# Designing a minibinder against gamma-glutamylaminecyclotransferase

The target, gamma-glutamylaminecyclotransferase: MAHVFVYGTLKRGQPNHKVMLDGAHGSAVFRGRGRTAEPYPLVIAGEYNIPRLLQLPGRGRCVAGEIYEVDEKMLRFLDDFEGCPDLYQRTAVRVRVLEWEGGARPGDSLRCFVYSTATYAPEWVHLPYHDSYDSEGAHGLRYHPREAR

The 72-residue starting binder: MVEKIARMSPASFAWFLMNAIELRRYLREQRRAGLETGRERRQARLFLDSRAVRRAVLRAARRHGIDASAFQ

Predicted complex (target, then binder):
């Protein structure tokens, strides 16, 4: 069992959340909400408005997200889904726990896997930094999953 | 990864494709400019430029009815 922190389209109410619910991929159980203990750039980038966490710890903001407990099958699926290691990389981050469900709270912080990218375009570091993601948020940059433009 | 592309659900494939298009474009620009740095970026470019990945992506795109002309 491992903890995965999701900040983007995999969160509840976001466009790809159903990927987490599909038992064919393995098991993912919602455990709580938190924020990254260190700041990271969370940008909405590219022609498809994809939320991306950039591997630049110390820059940006402490990012809000959800904590899931996943089995090994789901972890392997998520690696494939995120195109690891070529598109995104699975790294470990400390997450400050804000809400917890379904058992004993693990303390104030928890080490979670997260999918972030070191292979980002250099110009993305100058985009607005978000502390949370909503595809339908006030930024107006709605996620477009089917269209190449 | 080629075999995995062939078995992706529509949602998984759409996510993969969008990320792959943008990363491939960026990595090609960096290489053309002589600015490609690091083993990871080179390996990602070679992966995304491979004939096997291109064929798998275009076949999966036809199967799912998703426009992948940007990946040609």
């Amino acid at each position: 069992m491992a903890h995965v922190f999701v900040y983007g389209t995999l969160k509840r109410g976001q466009p790809n959340h159903k990927v987490m619910l599909d038992g064919a991929h393995g098991s993912a159980v919602f455990r709580g909400r938190g924020r990254t203990a260190e700041p990271y750039p969370l940008v909405i980038a590219g022609e498809y408005n994809i939320p991306r966490l950039l591997q630049l710890p110390g820059r940006g903001r402490c990012v809000a997200g959800e904590i899931y407990e996943v089995d090994e099958k789901m972890l392997r699926f998520l690696d494939d889904f995120e195109g690891c290691p070529d598109l995104y990389q699975r790294t470990a981050v400390r997450v400050r726990v804000l809400e917890w469900e379904g058992g004993a709270r693990p303390g104030d912080s928890l080490r979670c896997f997260v999918y972030s990218t070191a292979t980002y375009a250099p110009e993305w570091v100058h985009l607005p930094y978000h502390d949370s993601y909503d595809s339908e948020g006030a930024h107006g940059l709605r996620y477009h999953p089917r269209e190449a433009r | 990864m080629v075999e995995k592309i062939a078995r992706m659900s529509p949602a998984s494939f759409a996510w993969f494709l969008m990320n792959a298009i943008e990363l491939r474009r960026y990595l090609r620009e960096q290489r053309r400019a002589g600015l490609e740095t690091g083993r990871e970026r080179r390996q990602a470019r070679l992966f995304l430029d491979s004939r096997a990945v291109r064929r798998a992506v275009l076949r999966a795109a036809r199967r799912h009815g998703i426009d992948a002309s940007a990946f040609q």

The binder lays its second helix across a site that combines the target's hydrophobic Tyr48, Phe81, Leu87 and Tyr88 with its charged Glu47, Arg52 and Glu82. Structures and outcomes alike are computed: a prediction, not an assay, decides each answer. Every swap is made in the binder, and each mutant is compared with the parent sequence, the best design so far.

1. Following Ala11 to Phe, Trp15 to Tyr and Glu29 to Arg, how does the binder compare with the parent sequence? It is predicted to bind better, and all three swaps are kept. Ala11 only grazes target Phe81, whereas the larger Phe11 rests against it and target Asn16, Lys18 and Val19. Tyr15 covers less surface than tryptophan but preserves the hydrogen bond to target Glu82. Arg29 adds a salt bridge to target Glu123. No single swap can take the credit.

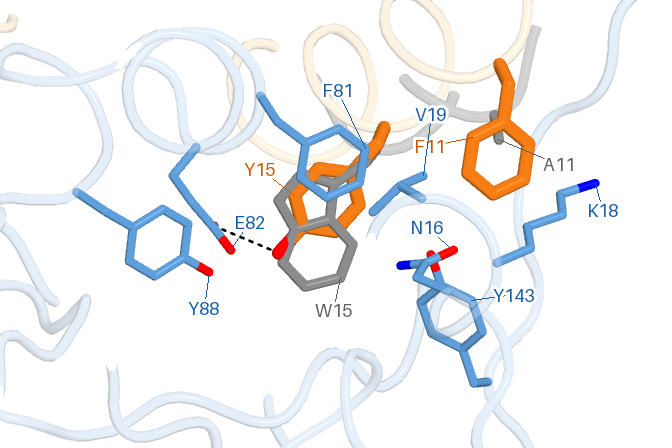
Trp15 to Tyr and Ala11 to Phe (old side chains gray, new orange), with target Asn16, Lys18, Phe81 and Glu82 in blue. Dashes in these pictures mark polar contacts in a single prediction; the discussion ignores those that don't recur across predictions.

2. Should Tyr15 to Glu, Phe47 to Tyr and Ile66 to Leu go into affinity maturation? No; predicted binding falls sharply. The original residues touch target Phe81, Asp86 and Ala148, respectively, but the mutant cannot be placed reliably. Glu15 may be repelled by target Glu82, the tyrosine's hydrogen-bond partner.

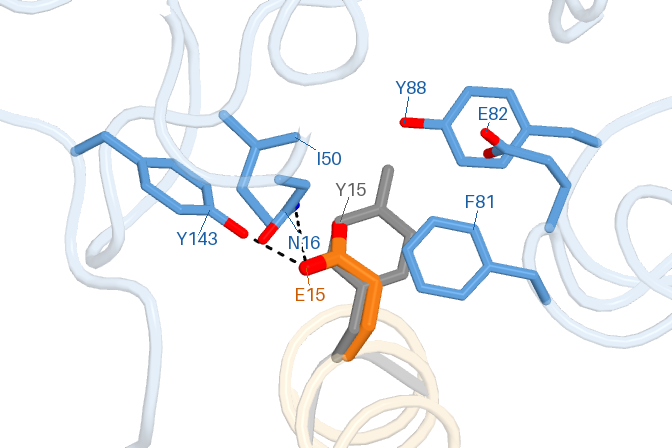
Tyr15 to Glu, with target Phe81, Glu82 and Tyr88.

3. Does pairing Ala14 to Lys with Asn19 to Ala help or hurt? It hurts predicted binding badly, leaving no trustworthy pose. Alanine cannot reproduce Asn19's hydrogen bond to target Tyr88, and lysine brings positive charge where Ala14 meets target Arg146. Either could be responsible.

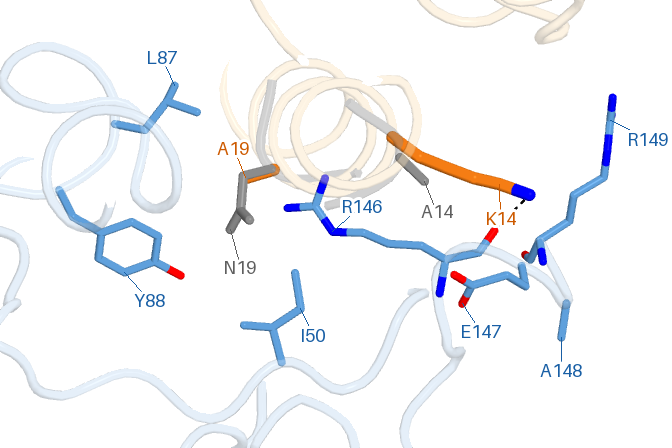
Asn19 to Ala and Ala14 to Lys, with target Tyr88 and Arg146.

4. Is there any binding penalty from Met1 to Tyr, Leu23 to Tyr and Arg41 to Ser? Yes, a large predicted one. Tyr1 only brushes target Gly83, where Met1 rests, and Ser41 loses arginine's hydrogen bonds to the target backbone at Ala118 and Tyr120. Tyr23 retains target Leu87 and Thr119 and adds Trp124 and a hydrogen bond to Thr117, without rescuing the combination.

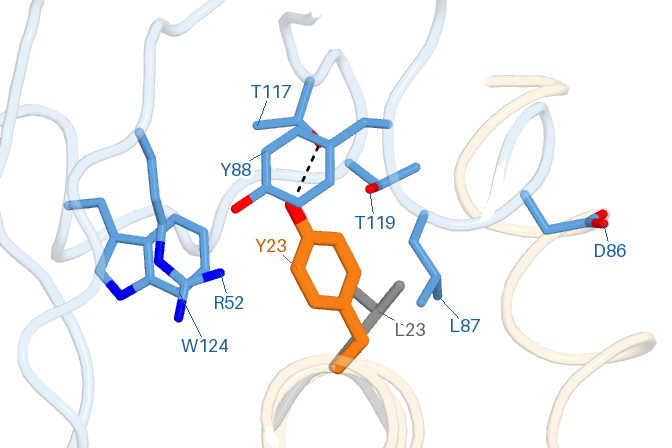
Leu23 to Tyr, with target Leu87, Thr117, Thr119 and Trp124.

5. Does Glu22 to Asp damage the interface? No, it is expected to benefit binding, and it joins the parent sequence. Asp22 keeps the salt bridge to target Arg52 and the hydrogen bond to target Glu47's backbone, though not to Tyr48's. Binder Asn19 now also bonds to target Arg52, and binder Ile21 meets target Tyr48. The shorter acid may let the helix settle closer.

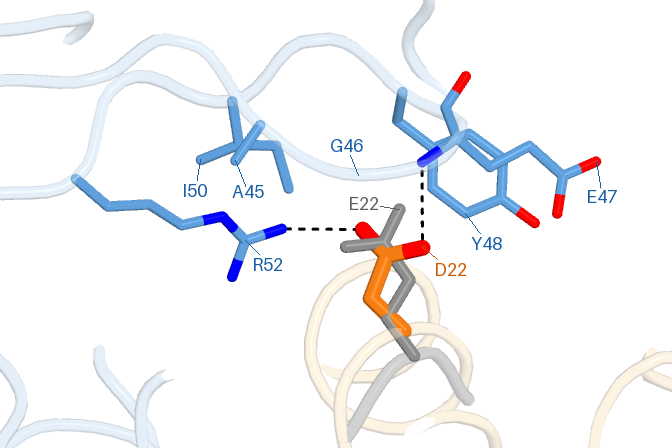
Glu22 to Asp, with target Glu47, Tyr48 and Arg52.

6. What is the expected affinity change for Ser12 to Glu? None to speak of, so serine stays. Both residues touch target Phe81, and glutamate adds target Phe77 and a hydrogen bond to His25. Extra contacts need not improve a design.

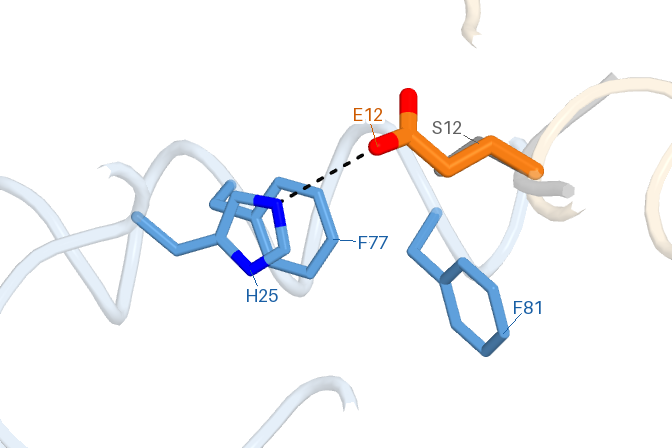
Ser12 to Glu, with target His25, Phe77 and Phe81.

7. After Asp22 to Gln, how does the mutant compare with the parent sequence? It is predicted to bind far worse. The salt bridge to target Arg52 becomes a hydrogen bond, the bond to target Glu47's backbone disappears, and binder Ile21 leaves target Tyr48. Being both longer and uncharged seems a poor fit here.

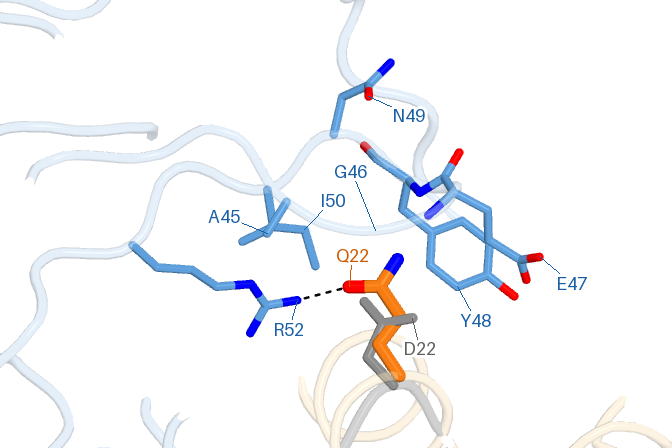
Asp22 to Gln, with target Glu47, Tyr48 and Arg52.

8. Should Met18 to Gln and Asp22 to Lys be carried forward? No; they severely undermine modelled binding, and the pose becomes uncertain. Lysine would face target Arg52 with a like charge in place of a salt bridge. Glutamine may also replace methionine poorly against target Tyr48, Tyr143 and Pro145.

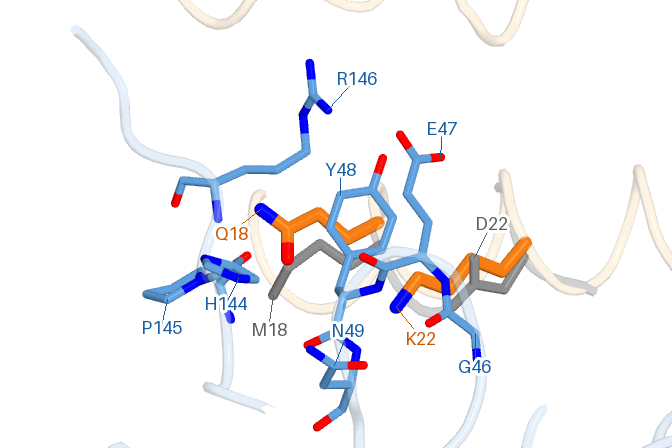
Asp22 to Lys and Met18 to Gln, laid onto the parent's pose, with target Glu47, Tyr48 and Pro145.

9. Do Ala14 to Glu and Met18 to Arg help or hurt? Together they help predicted binding, and both are kept. Glu14 retains alanine's contact with target Arg146, adds a hydrogen bond to its backbone and reaches target Pro145. Arg18 packs less widely than methionine but holds target Tyr48 and bonds to target His144's backbone. These bonds may outweigh losses elsewhere, including binder Phe11's contact with target Phe81.

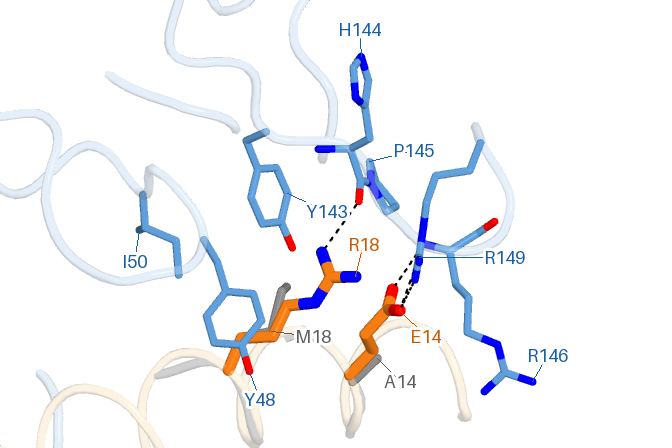
Met18 to Arg and Ala14 to Glu, with target Tyr48, His144, Pro145 and Arg146.

10. Is there a penalty for Lys4 to Asn, Glu14 to Asp and Asn19 to Val? Yes, a heavy one is predicted. The binder adopts a different pose, in which none of the new residues keeps a steady contact. Gone are Lys4's salt bridge to target Asp80, Glu14's bond to target Arg146, and Asn19's bonds to target Arg52 and Tyr88, which valine's side chain cannot form.

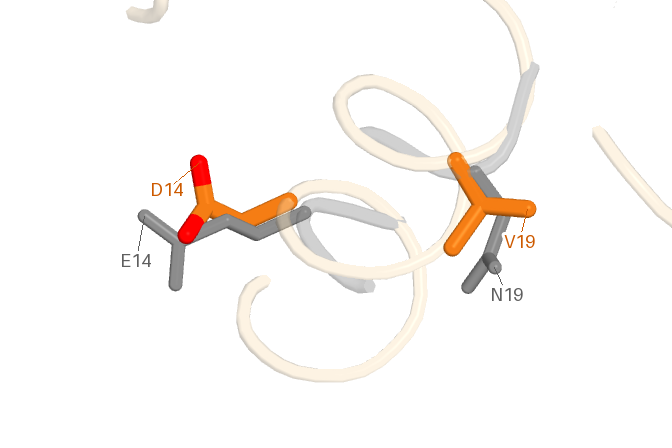
Asn19 to Val and Glu14 to Asp, with the old binder laid onto the new pose and no target residue close enough to draw.

11. Is the interface damaged by Arg41 to Trp? No, predicted binding holds, though without a gain arginine stays. Tryptophan still lies against target Thr119 but drops the hydrogen bond to target Tyr120's backbone, suggesting that this bond is dispensable.

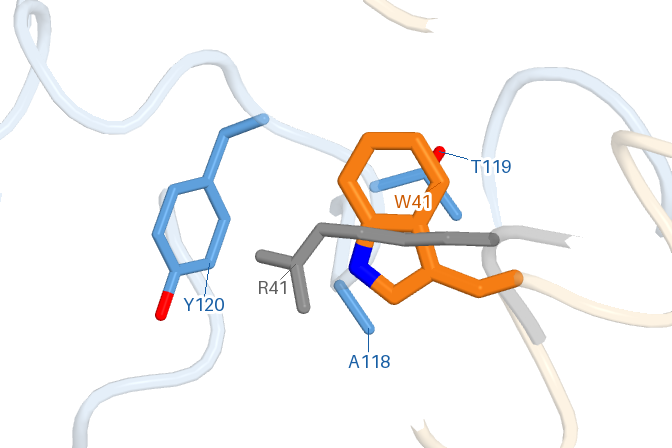
Arg41 to Trp, with target Ala118, Thr119 and Tyr120.

12. What affinity change is expected from Tyr26 to Arg and Arg29 to Ile? A large decrease, with no dependable pose. The swaps remove an aromatic ring from target Ala121 and Pro122 and a positive partner from target Glu123. Either may help hold this end of the helix down.

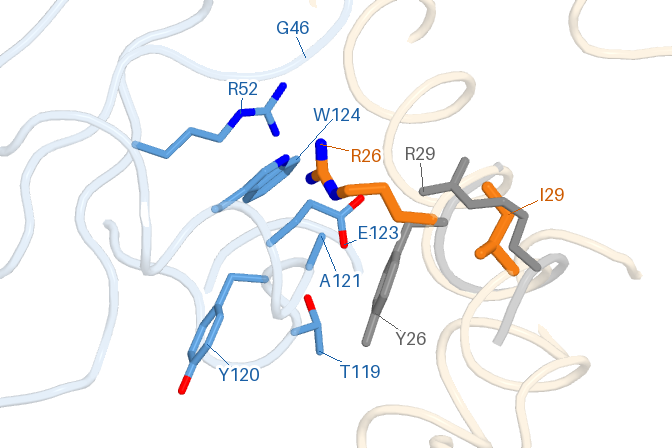
Tyr26 to Arg and Arg29 to Ile, laid onto the parent's pose, with target Ala121 and Glu123.

13. Following Val53 to Leu, how does the binder compare with the parent sequence? It is predicted to bind better, and the swap is kept. Neither side chain, in the fourth helix, makes lasting contact with the target. Contacts shift elsewhere, with binder Asn19 gaining target Leu87 and binder Tyr26 losing target Pro122, but they do not clearly explain the result.

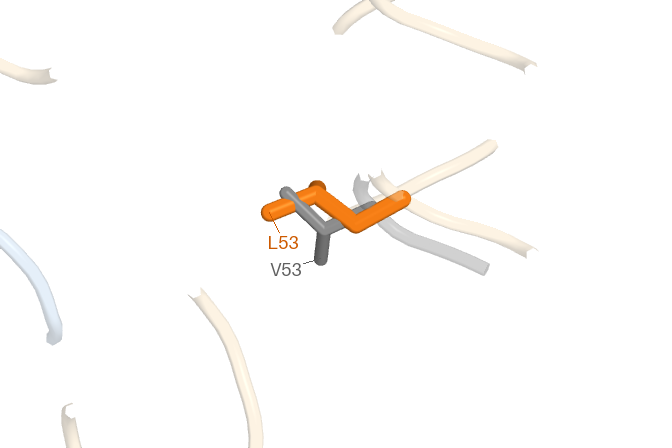
Val53 to Leu, with no target residue close enough to draw.

14. Do Phe11 to Trp and Ala20 to Arg belong in affinity maturation? No; computed binding drops steeply, and the binder's placement is unreliable. Tryptophan may be too bulky for Phe11's spot against target Asn16, Lys18, Val19 and Pro145. Arginine may crowd target Leu87, which Ala20 only skims.

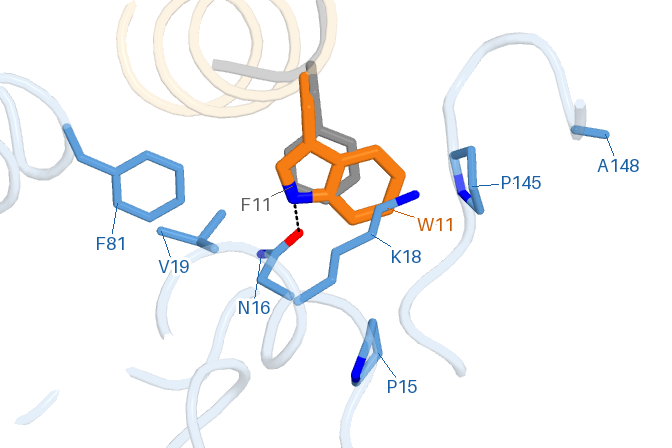
Phe11 to Trp, with target Asn16, Lys18, Val19 and Pro145.

15. Does combining Leu23 to Tyr with Arg39 to Glu help or hurt? It greatly hurts predicted binding. Tyr23 touches target Leu87 and Thr119 as leucine does, but Glu39 loses arginine's contact with target Ala118, and binder Glu14 loses its bond to target Arg146. Tyr23 also appears in mutant 4, making it suspect, though neither mutant isolates it.

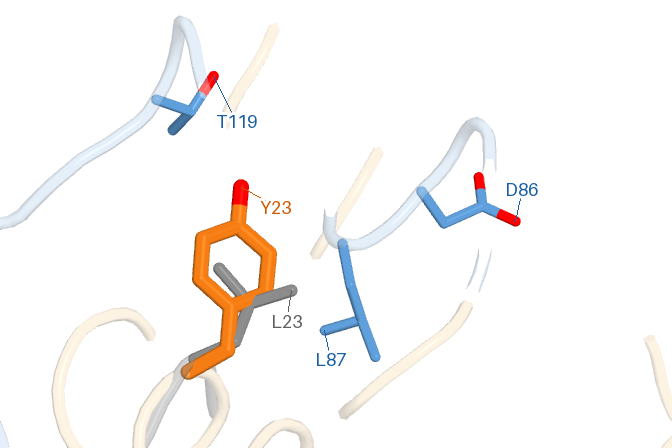
Leu23 to Tyr, with target Asp86, Leu87 and Thr119.

16. Any binding penalty from Lys4 to Arg? None is predicted, and no bonus either, so lysine stays. Either positive side chain pairs with target Asp80, and arginine's extra hydrogen bond to target Cys84's backbone makes no evident difference.

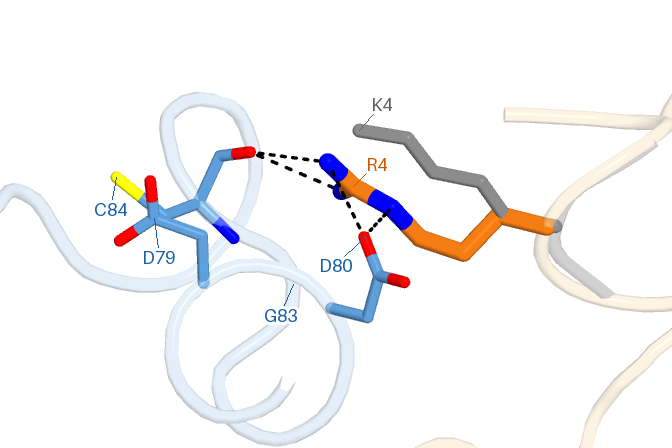
Lys4 to Arg, with target Asp80 and Cys84.

17. Does Phe11 to Leu damage the interface? No, binding is expected to hold, and the parent sequence stands. Leucine loses target Val19 but keeps Asn16, Lys18 and Pro145, so a smaller hydrophobic side chain appears sufficient.

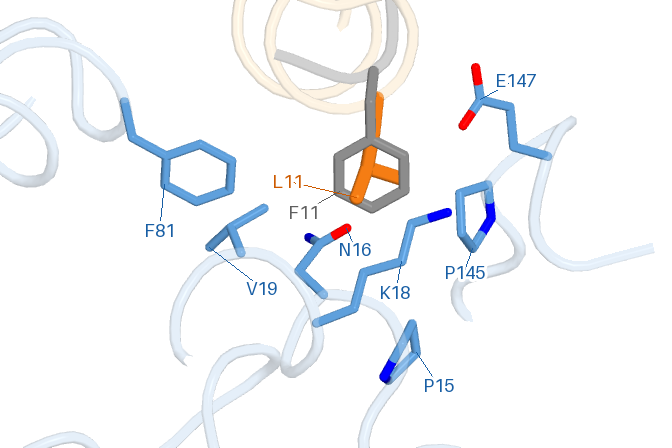
Phe11 to Leu, with target Asn16, Lys18, Val19 and Pro145.

18. What is the expected affinity change for Ile21 to Leu, Asp22 to Thr and Arg25 to Tyr? Essentially none, and the swaps are not adopted. Leu21 loosens the contact with target Tyr48, Thr22 trades the salt bridge to target Arg52 for packing against Trp124, and Tyr25 loses the salt bridge to target Glu47. The contacts do not explain this tolerance, although threonine, like aspartate, is short.

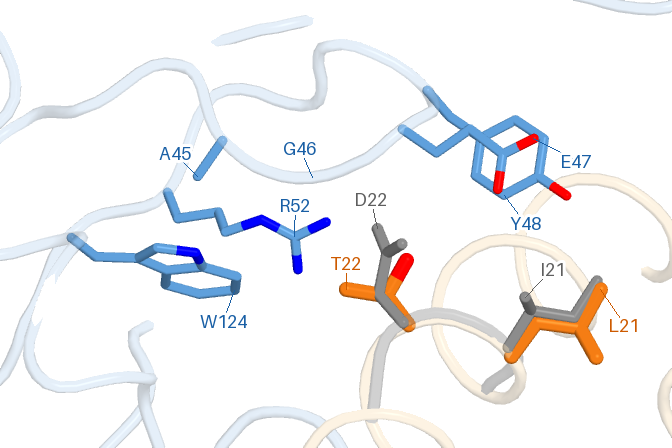
Asp22 to Thr and Ile21 to Leu, with target Tyr48, Arg52 and Trp124.

The best design is mutant 13, predicted to bind far better than the starting binder: MVEKIARMSPFSFEYFLRNAIDLRRYLRRQRRAGLETGRERRQARLFLDSRALRRAVLRAARRHGIDASAFQ

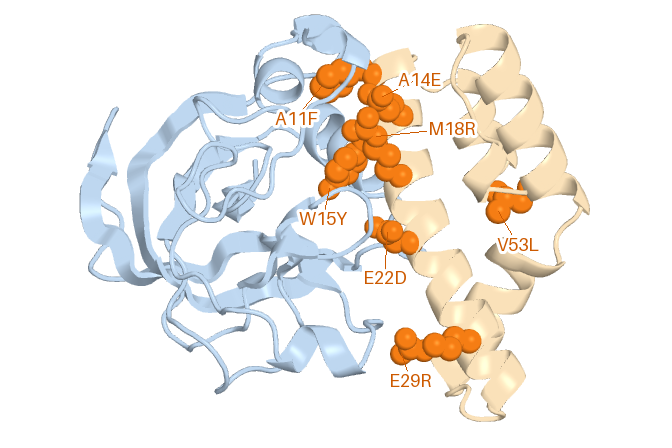
The final complex, with the target pale blue, the binder pale orange and side chains that differ from the start as orange spheres.

The predictions favor an interface carried by the binder's second helix. Near its start, they favor a medium-sized hydrophobic residue, Phe or Leu, at position 11, and an aromatic hydrogen-bond donor at 15 for target Phe81 and Glu82. Binder Glu14 and Arg18, favored as a pair, have the length to reach the target backbone at Arg146 and His144. Binder Asn19 supplies an amide for target Arg52 and Tyr88, while position 22 suits a short side chain, with Asp the best supported. Farther along, binder Leu23 and Tyr26 provide packing, and Arg29 pairs with target Glu123. Outside this helix, Lys or Arg serves at binder position 4, and Leu is preferred to Val at 53.

The clearest thing to avoid is Gln at binder position 22. The predictions also caution against Lys22, an acid at 15, extra bulk at 11, 20 or 23, and giving up Asn19, Tyr26 or Arg29, though these warnings rest on mutants carrying several swaps at once.